The binder covers a stretch of a GCN5-related N-acetyltransferase from Alteromonadaceae where short helices and loops present aromatic and basic side chains. Beside them runs the target's C-terminal tail, which offers greasy side chains and exposed backbone.

Target sequence: MYTSFFQSQPKKSAQLKSTERLNNLEQFLHYAKNVLPSIALTKKNAWPIQHDHCFMRVILDNVVGCAWYEVIPSPAYKNLTDEQASAALNLARQIATESVSLHALNQRSKQWRNKQLKLEF

Starting binder, an 89-residue minibinder: DEEEELLREFDDFDQSAYNSVLEQMRERGFPPEAIRIFIRMMREFLREFLRRRARSDDDDAEDWDLAFSREFRALLKEFKELYRRRFLQ

Computed backbone of the complex, before any changes:
């Protein structure tokens, strides 16, 4: 008696998607907390931001198109969708290679947040 | 300048937010006493926020971004209430 057990797999399982999201998230966090701040140090103030929390802000705001905490529950790293984790990693890589304008991304983030700081009595 | 030294430890947005409010106060002709009160409140806030951040084992950058935003808006609300009570009565 013989048996051949080569199962065809579905395109993606829930476990495979979960592993892919966690991998994208881990790489994004590595960029925001380590890679991008390290590059900023070598730029001698050419970049408008230098610290991990600044990169988290700029990347997540630009992924969601507003102050990120308006649509992503805190803490963000536990609450990104698959698409948001992938987009955050892609944007982090584009910042690292300077294929996007960090100045423009930072300016949009500031504009979205400053809307709520007018002194009105 | 102590507040400028303190502000260097914060995000570019956080610095911009503080300066934007101060500029609005100056442009609208707030009494010098009101501006001094705001600067004192802000200096005390910045000092305490940095001390809490430095002593925390939590190094999650997005939590500190959110915390600063919430607490700065709360400080603005407190200042607005103080200003109405002391300068608009």
């Amino acid at each position: 008696m013989y048996t051949s057990f080569f199962q065809s797999q579905p395109k993606k399982s829930a476990q495979l998607k979960s592993t892919e999201r966690l991998n994208n998230l881990e790489q994004f966090l590595h960029y925001a907390k380590n890679v991008l701040p390290s590059i900023a140090l070598t730029k001698k103030n050419a970049w408008p931001i230098q610290h991990d929390h600044c990169f988290m802000r700029v990347i997540l705001d630009n992924v969601v198109g507003c102050a990120w905490y308006e649509v992503i529950p805190s803490p963000a790293y536990k609450n990104l969708t698959d698409e948001q984790a992938s987009a955050a990693l892609n944007l982090a890589r584009q910042i690292a290679t300077e294929s996007v304008s960090l100045h423009a991304l930072n300016q949009r983030s500031k504009q979205w947040r400053n809307k709520q700081l007018k002194l009105e009595f | 300048d102590e507040e400028e030294e303190l502000l260097r430890e914060f995000d570019d947005f956080d610095q911009s937010a503080y300066n934007s409010v101060l500029e609005q106060m100056r442009e609208r002709g707030f009494p010098p006493e009101a501006i001094r009160i705001f600067i004192r409140m802000m200096r005390e806030f910045l000092r305490e926020f940095l001390r809490r951040r430095a002593r925390s084992d939590d190094d999650d950058a997005e939590d500190w971004d959110l915390a600063f935003s919430r607490e700065f808006r709360a400080l603005l609300k407190e200042f607005k209430e103080l200003y109405r009570r002391r300068f608009l009565q």

Every structure and change in binding described here is a prediction, not a measurement. Helices 1 and 3 of the binder make most of the contacts. Each step alters the parent sequence, meaning the best design so far, and is compared with it. Replaced residues are always the binder's, and the partners they contact are the target's.

Taken alone, the Ile39Arg variant is predicted to bind about as tightly as the parent sequence. Neither side chain at this helix 2 position makes lasting contact with the target, which probably explains why the charge matters so little. The parent stays.

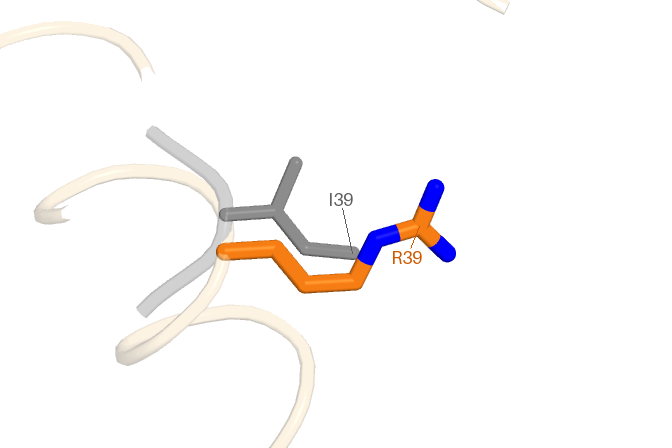
Ile39Arg has no target residue near enough to draw; close-ups show old side chains in gray, new ones in orange and target residues in blue. In every panel, a dashed line is a polar contact in that particular model; the text counts only contacts that most of the models share.

The predicted verdict on Leu66Arg is essentially unchanged binding. From helix 3, arginine lies against Trp68 and Tyr69 as leucine does, its long stem apparently an adequate substitute. It is not adopted.

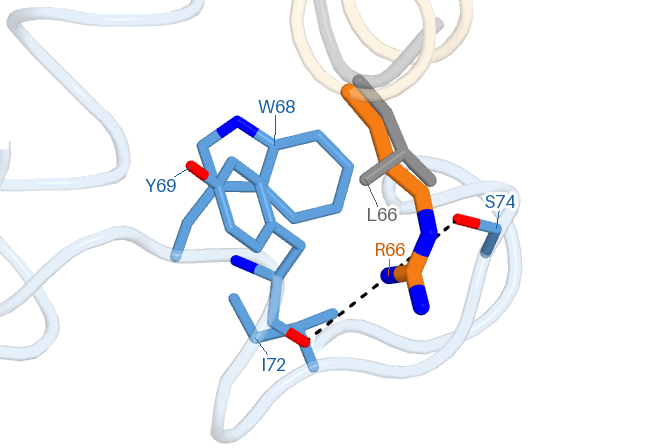
Leu66Arg beside target Trp68, Tyr69 and Ser74.

Per the model, binding after Asp12Asn + Phe13Leu + Leu66Val + Leu76His moves sharply downward. In the parent, Asp12 hydrogen-bonds to Asn106 and pairs with Lys110, Phe13 rests on Arg57, Lys110 and Arg113, Leu66 meets Trp68 and Tyr69, and Leu76 grazes Leu117. Losing the acid may hurt, but the variant cannot be placed reliably and no single cause emerges. It is dropped.

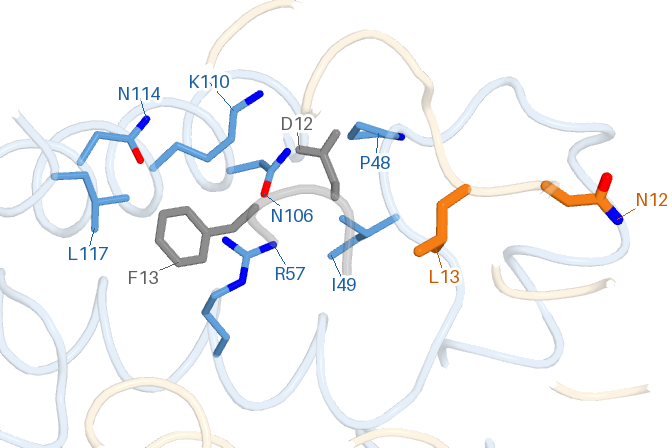
Asp12Asn and Phe13Leu, laid onto the parent's pose, near target Arg57, Asn106 and Lys110.

The binder with Ala61Pro + Leu76Ala + Tyr83Trp is predicted to underperform the parent sequence. These helix 3 replacements alter residues that touch Asp52, His53 and Met56 (Ala61), brush Leu117 (Leu76) and lean on Phe121 (Tyr83). Without a dependable pose, the new contacts are unknown. The parent stays.

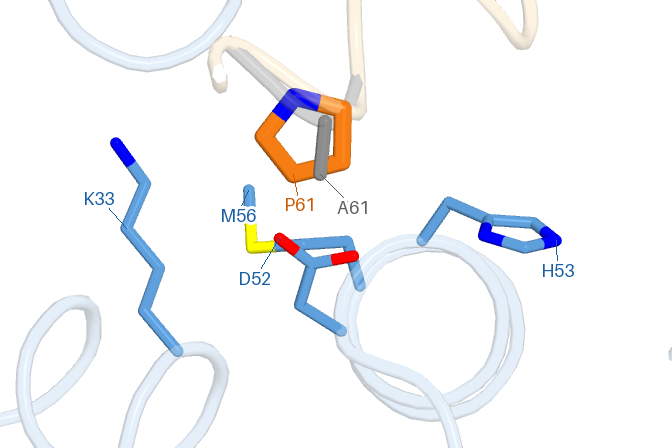
Ala61Pro beside target Asp52, His53 and Met56.

Given Phe10Tyr + Arg43Glu + Asp63Glu + Leu88Met, the model would expect improved binding. The longer Glu63 keeps the hydrogen bond to Ser74 and reaches Pro75, while Met88, in the binder's terminal loop, newly meets Phe121. Tyr10 and Glu43 make no steady contact. The added packing may account for the gain, and all four are carried forward.

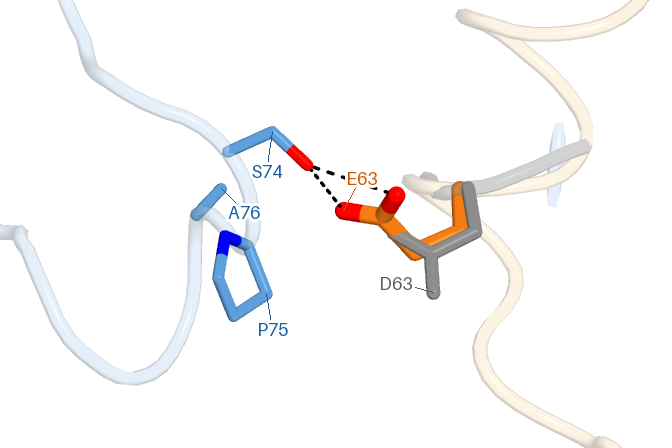
Asp63Glu with target Ser74, Pro75 and Ala76.

On its own, the Arg73Gln variant is predicted to bind less tightly than the parent sequence. Arg73, in helix 3, hydrogen-bonds to Tyr69 and Gln116, whereas the shorter glutamine only skims Gln116 and Leu117. The missing bonds are the likely cost in this setting, and arginine stays.

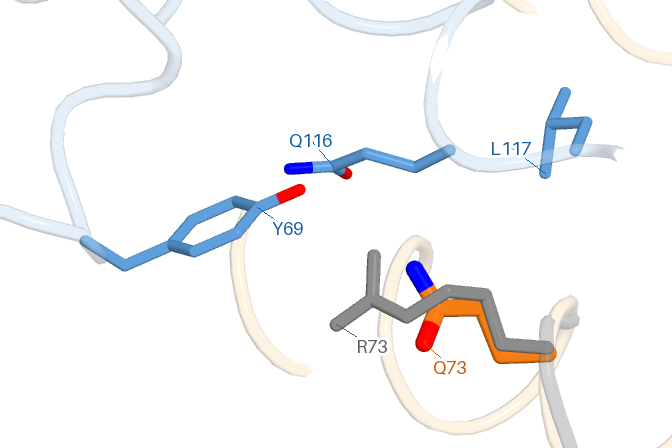
Arg73Gln with target Tyr69, Gln116 and Leu117.

The computed verdict on Asp12Leu + Gln24Met + Ala61Leu + Glu62Lys is greatly reduced binding. The set removes the side chains that bond to Asn106 and Lys110 (Asp12) and to the backbone of Leu117 and Leu119 (Gln24). It also adds bulk by His53 and reverses a charge against Met56 and Trp68. No trustworthy pose remains to separate these effects, and the set is rejected.

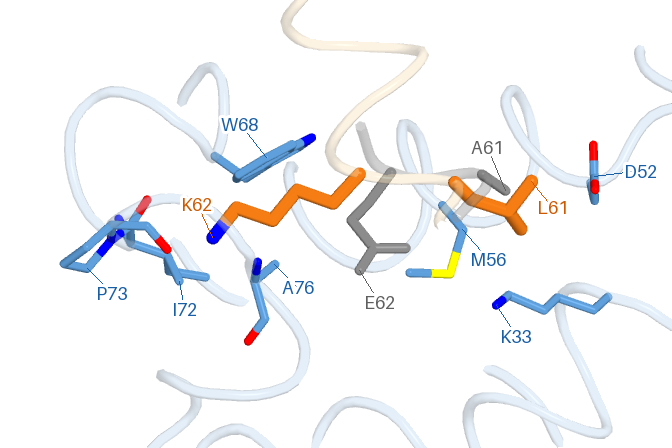
Glu62Lys and Ala61Leu, laid onto the parent's pose, near target Asp52, Met56 and Trp68.

Per the model, binding after Glu5Arg + Glu62Leu + Leu66Lys moves upward. Leu62 keeps glutamate's contacts with Met56, Trp68 and Ala76 and adds Leu60, a nonpolar patch that plausibly suits hydrocarbon better than an acid. Lys66 still lies on Trp68 and Tyr69 and gains a hydrogen bond to Ser74, while Arg5 has no lasting partner. The credit cannot be divided, and all three enter the parent.

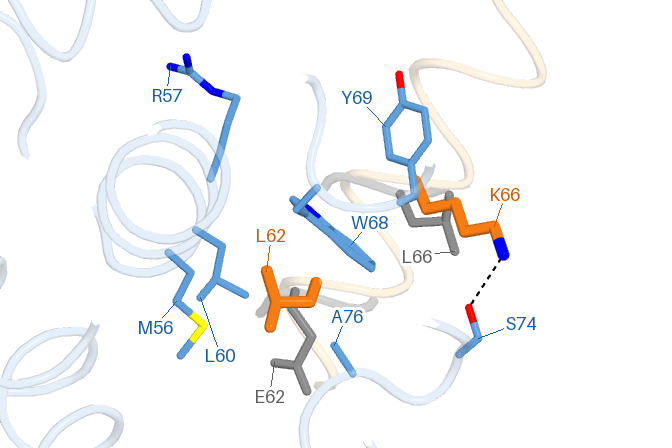
Glu62Leu and Leu66Lys among target Met56, Leu60, Trp68, Tyr69 and Ser74.

The binder with Ala17Met + Arg73Gln is predicted to outbind the parent sequence. From helix 1, methionine reaches Leu117, which alanine scarcely touches. Gln73 gives up the bond to Tyr69 but this time holds the one to Gln116. Since glutamine alone fares worse in an earlier parent, Met17 is the likelier contributor, though it is never tested separately. Both are kept.

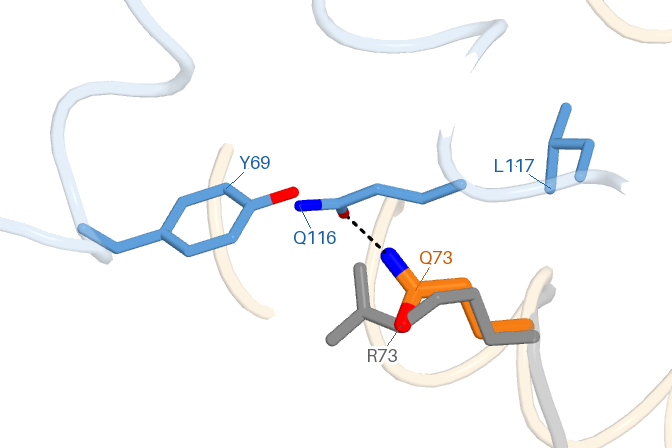
Arg73Gln near target Tyr69, Gln116 and Leu117.

Given Asp12Glu + Ser16Ala + Ser69Asn + Arg84Gln, the model would expect much diminished binding. Glu12 retains the charge yet loses both Asn106 and Lys110, suggesting that length matters too. Ala16 cannot hydrogen-bond to Asn114, Asn69 trades a bond to Arg113 for one to Tyr69, and Gln84 nearly leaves Phe121. None is kept.

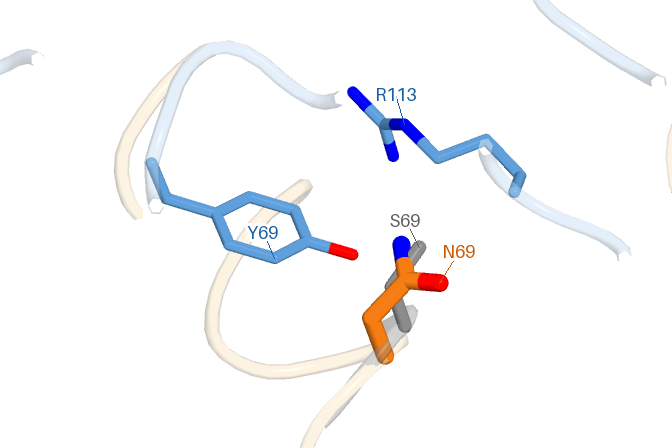
Ser69Asn with target Tyr69 and Arg113.

Taken alone, the Phe13Leu variant is expected to bind more tightly than the parent sequence. Leucine rests on Arg57 and Arg113 just as the ring does, while the binder's Asp12 gains packing against Lys110 and its Arg28 against Leu119. The smaller side chain may let helix 1 settle better. Leu13 is adopted, and its success here suggests that the earlier set containing it suffers from its other members.

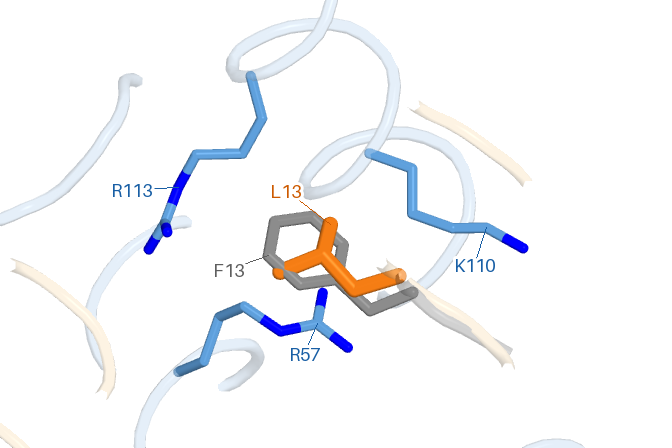
Phe13Leu with target Arg57, Lys110 and Arg113.

The predicted verdict on Leu13Ile + Leu62Ile + Leu76Ala is severely reduced binding. Ile13 adds contact with Lys110, but Ile62 loses Ala76. The binder's new Ala76 only brushes Leu119, where leucine covers both Leu117 and Leu119. Thinner packing, and isoleucine's poorer fit in helices, could each contribute. The parent stays.

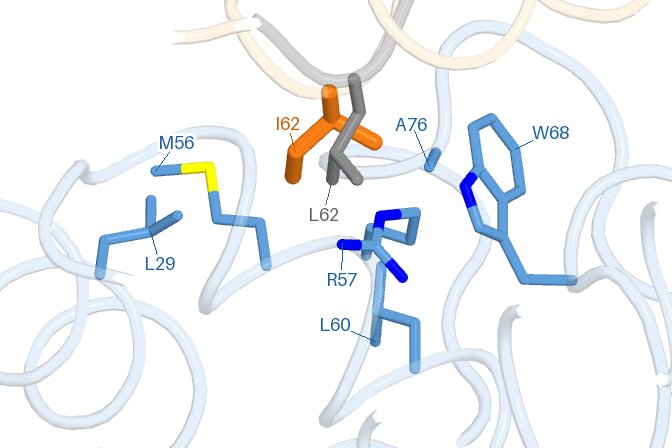
Leu62Ile among target Met56, Leu60, Trp68 and Ala76.

Per the model, binding after Val21Ile + Ala61Leu + Ser69Gly + Phe72Val moves neither up nor down appreciably. Ile21 stays on Leu117 and Leu119, and Val72 on Leu117. Leu61 spreads from His53 onto Lys33, Asp52 and Met56, while Gly69 forfeits the bond to Arg113 and most contact with Tyr69. Gains and losses may cancel, and the set is not adopted.

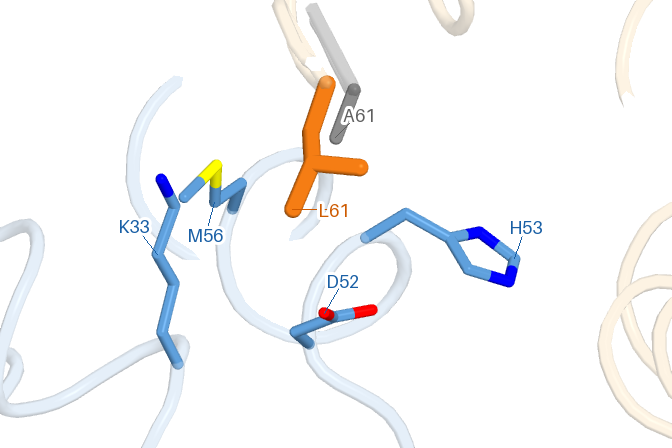
Ala61Leu with target Lys33, Asp52, His53 and Met56.

The binder with Val21Trp + Glu63Leu + Arg84Trp + Met88Trp is predicted to fall far short of the parent sequence. Trp21 adds a hydrogen bond to the Leu117 backbone, but the binder's Gln24 loses its own. Leu63 lets go of Ser74, and the tryptophans at 84 and 88 largely or wholly abandon Phe121. Bigger rings seem to buy no better fit along the tail, and all are discarded.

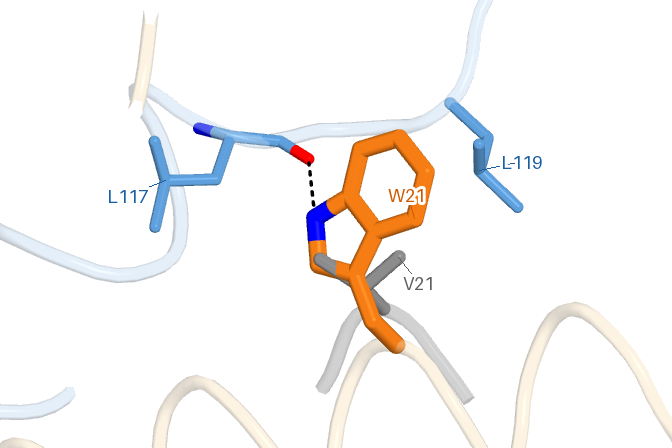
Val21Trp with target Leu117 and Leu119.

Given Glu9Ile + Glu44Asp, the model would expect roughly unaltered binding. Ile9, in helix 1, still touches His51 and His53. It removes a like charge near Asp52 but also a hydrogen bond to His53, perhaps an even trade. Position 44, in helix 2, has no steady partner either way. The parent stays.

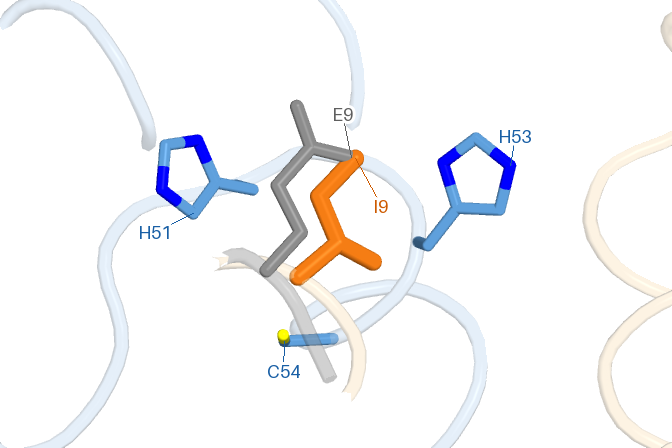
Glu9Ile with target His51, His53 and Cys54.

The Ser20Gln + Lys66Tyr + Arg84Asn variant is predicted to bind far less tightly than the parent sequence. Gln20 extends from Asn114 to Leu117, but Tyr66 touches Ser74 without lysine's hydrogen bond, and the short Asn84 hardly reaches Phe121. The binder's Glu9 and Tyr10 also slip off His53. These losses may outweigh the added contacts, and the set is dropped.

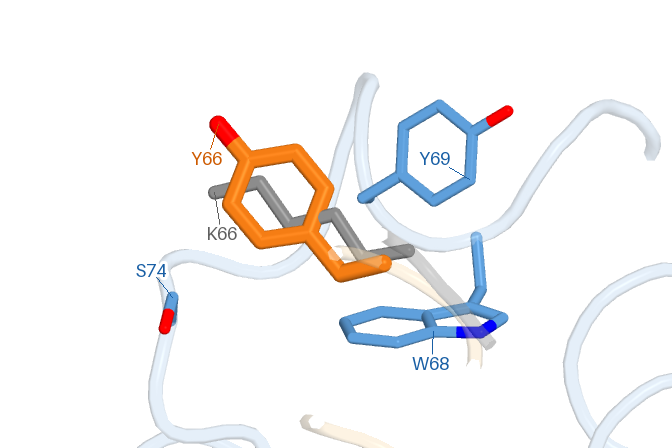
Lys66Tyr with target Trp68, Tyr69 and Ser74.

The modelled verdict on Gln15Glu + Ala61Pro is reduced binding. Position 15, in helix 1, stays clear of the target. Pro61 adds Asp52 and Met56 to alanine's contact with His53, yet the binder's Glu9 loses its hold on His53. Proline's rigidity may shift the fit, although the contacts do not settle the cause. Neither is kept.

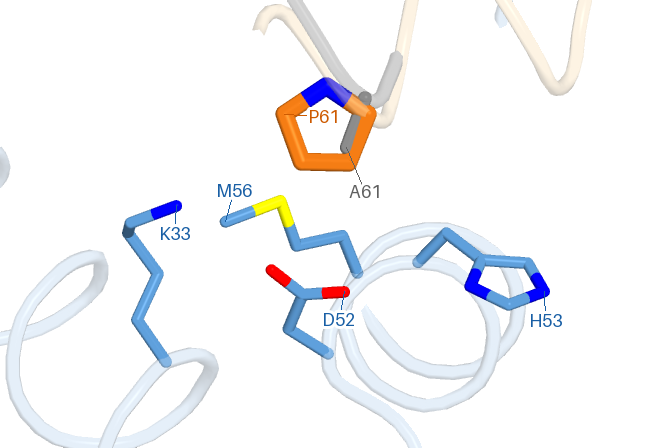
Ala61Pro with target Asp52, His53 and Met56.

The best design carries Glu5Arg + Phe10Tyr + Phe13Leu + Ala17Met + Arg43Glu + Glu62Leu + Asp63Glu + Leu66Lys + Arg73Gln + Leu88Met. It has a confidently modelled interface and is predicted to bind far better than the start.

Its sequence: DEEERLLREYDDLDQSMYNSVLEQMRERGFPPEAIRIFIRMMEEFLREFLRRRARSDDDDALEWDKAFSREFQALLKEFKELYRRRFMQ

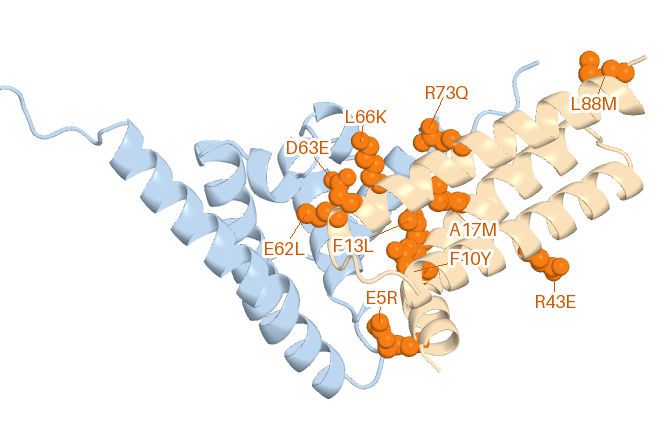
The final complex, with the target in pale blue, the binder in pale orange and side chains that differ from the start as orange spheres.

On helix 1, the predictions favor aspartate at binder position 12 for the target's Asn106 and Lys110, and leucine over phenylalanine at 13 against its Arg57 and Arg113. On helix 3, they favor leucine at 62 in the target's Met56, Leu60, Trp68 and Ala76 patch, with Glu63 and Lys66 bonding to its Ser74. Binder Asp65, never varied, pairs with target Arg113. Along the target's tail, they favor moderately sized nonpolar residues at binder positions 17, 21 and 76 for Leu117 and Leu119, Gln24 for the backbone, and the long, flexible Arg84 and Met88 for Phe121.

The predictions disfavor sets that replace the binder's Asp12 or Arg84, shrink its Leu76, put proline at 61 or crowd the target's tail with tryptophan. They also disfavor leaving binder position 73 without a hydrogen bond to target Gln116 when nothing compensates. Most of these preferences come from combined replacements, so they are less certain than the isolated result at position 13.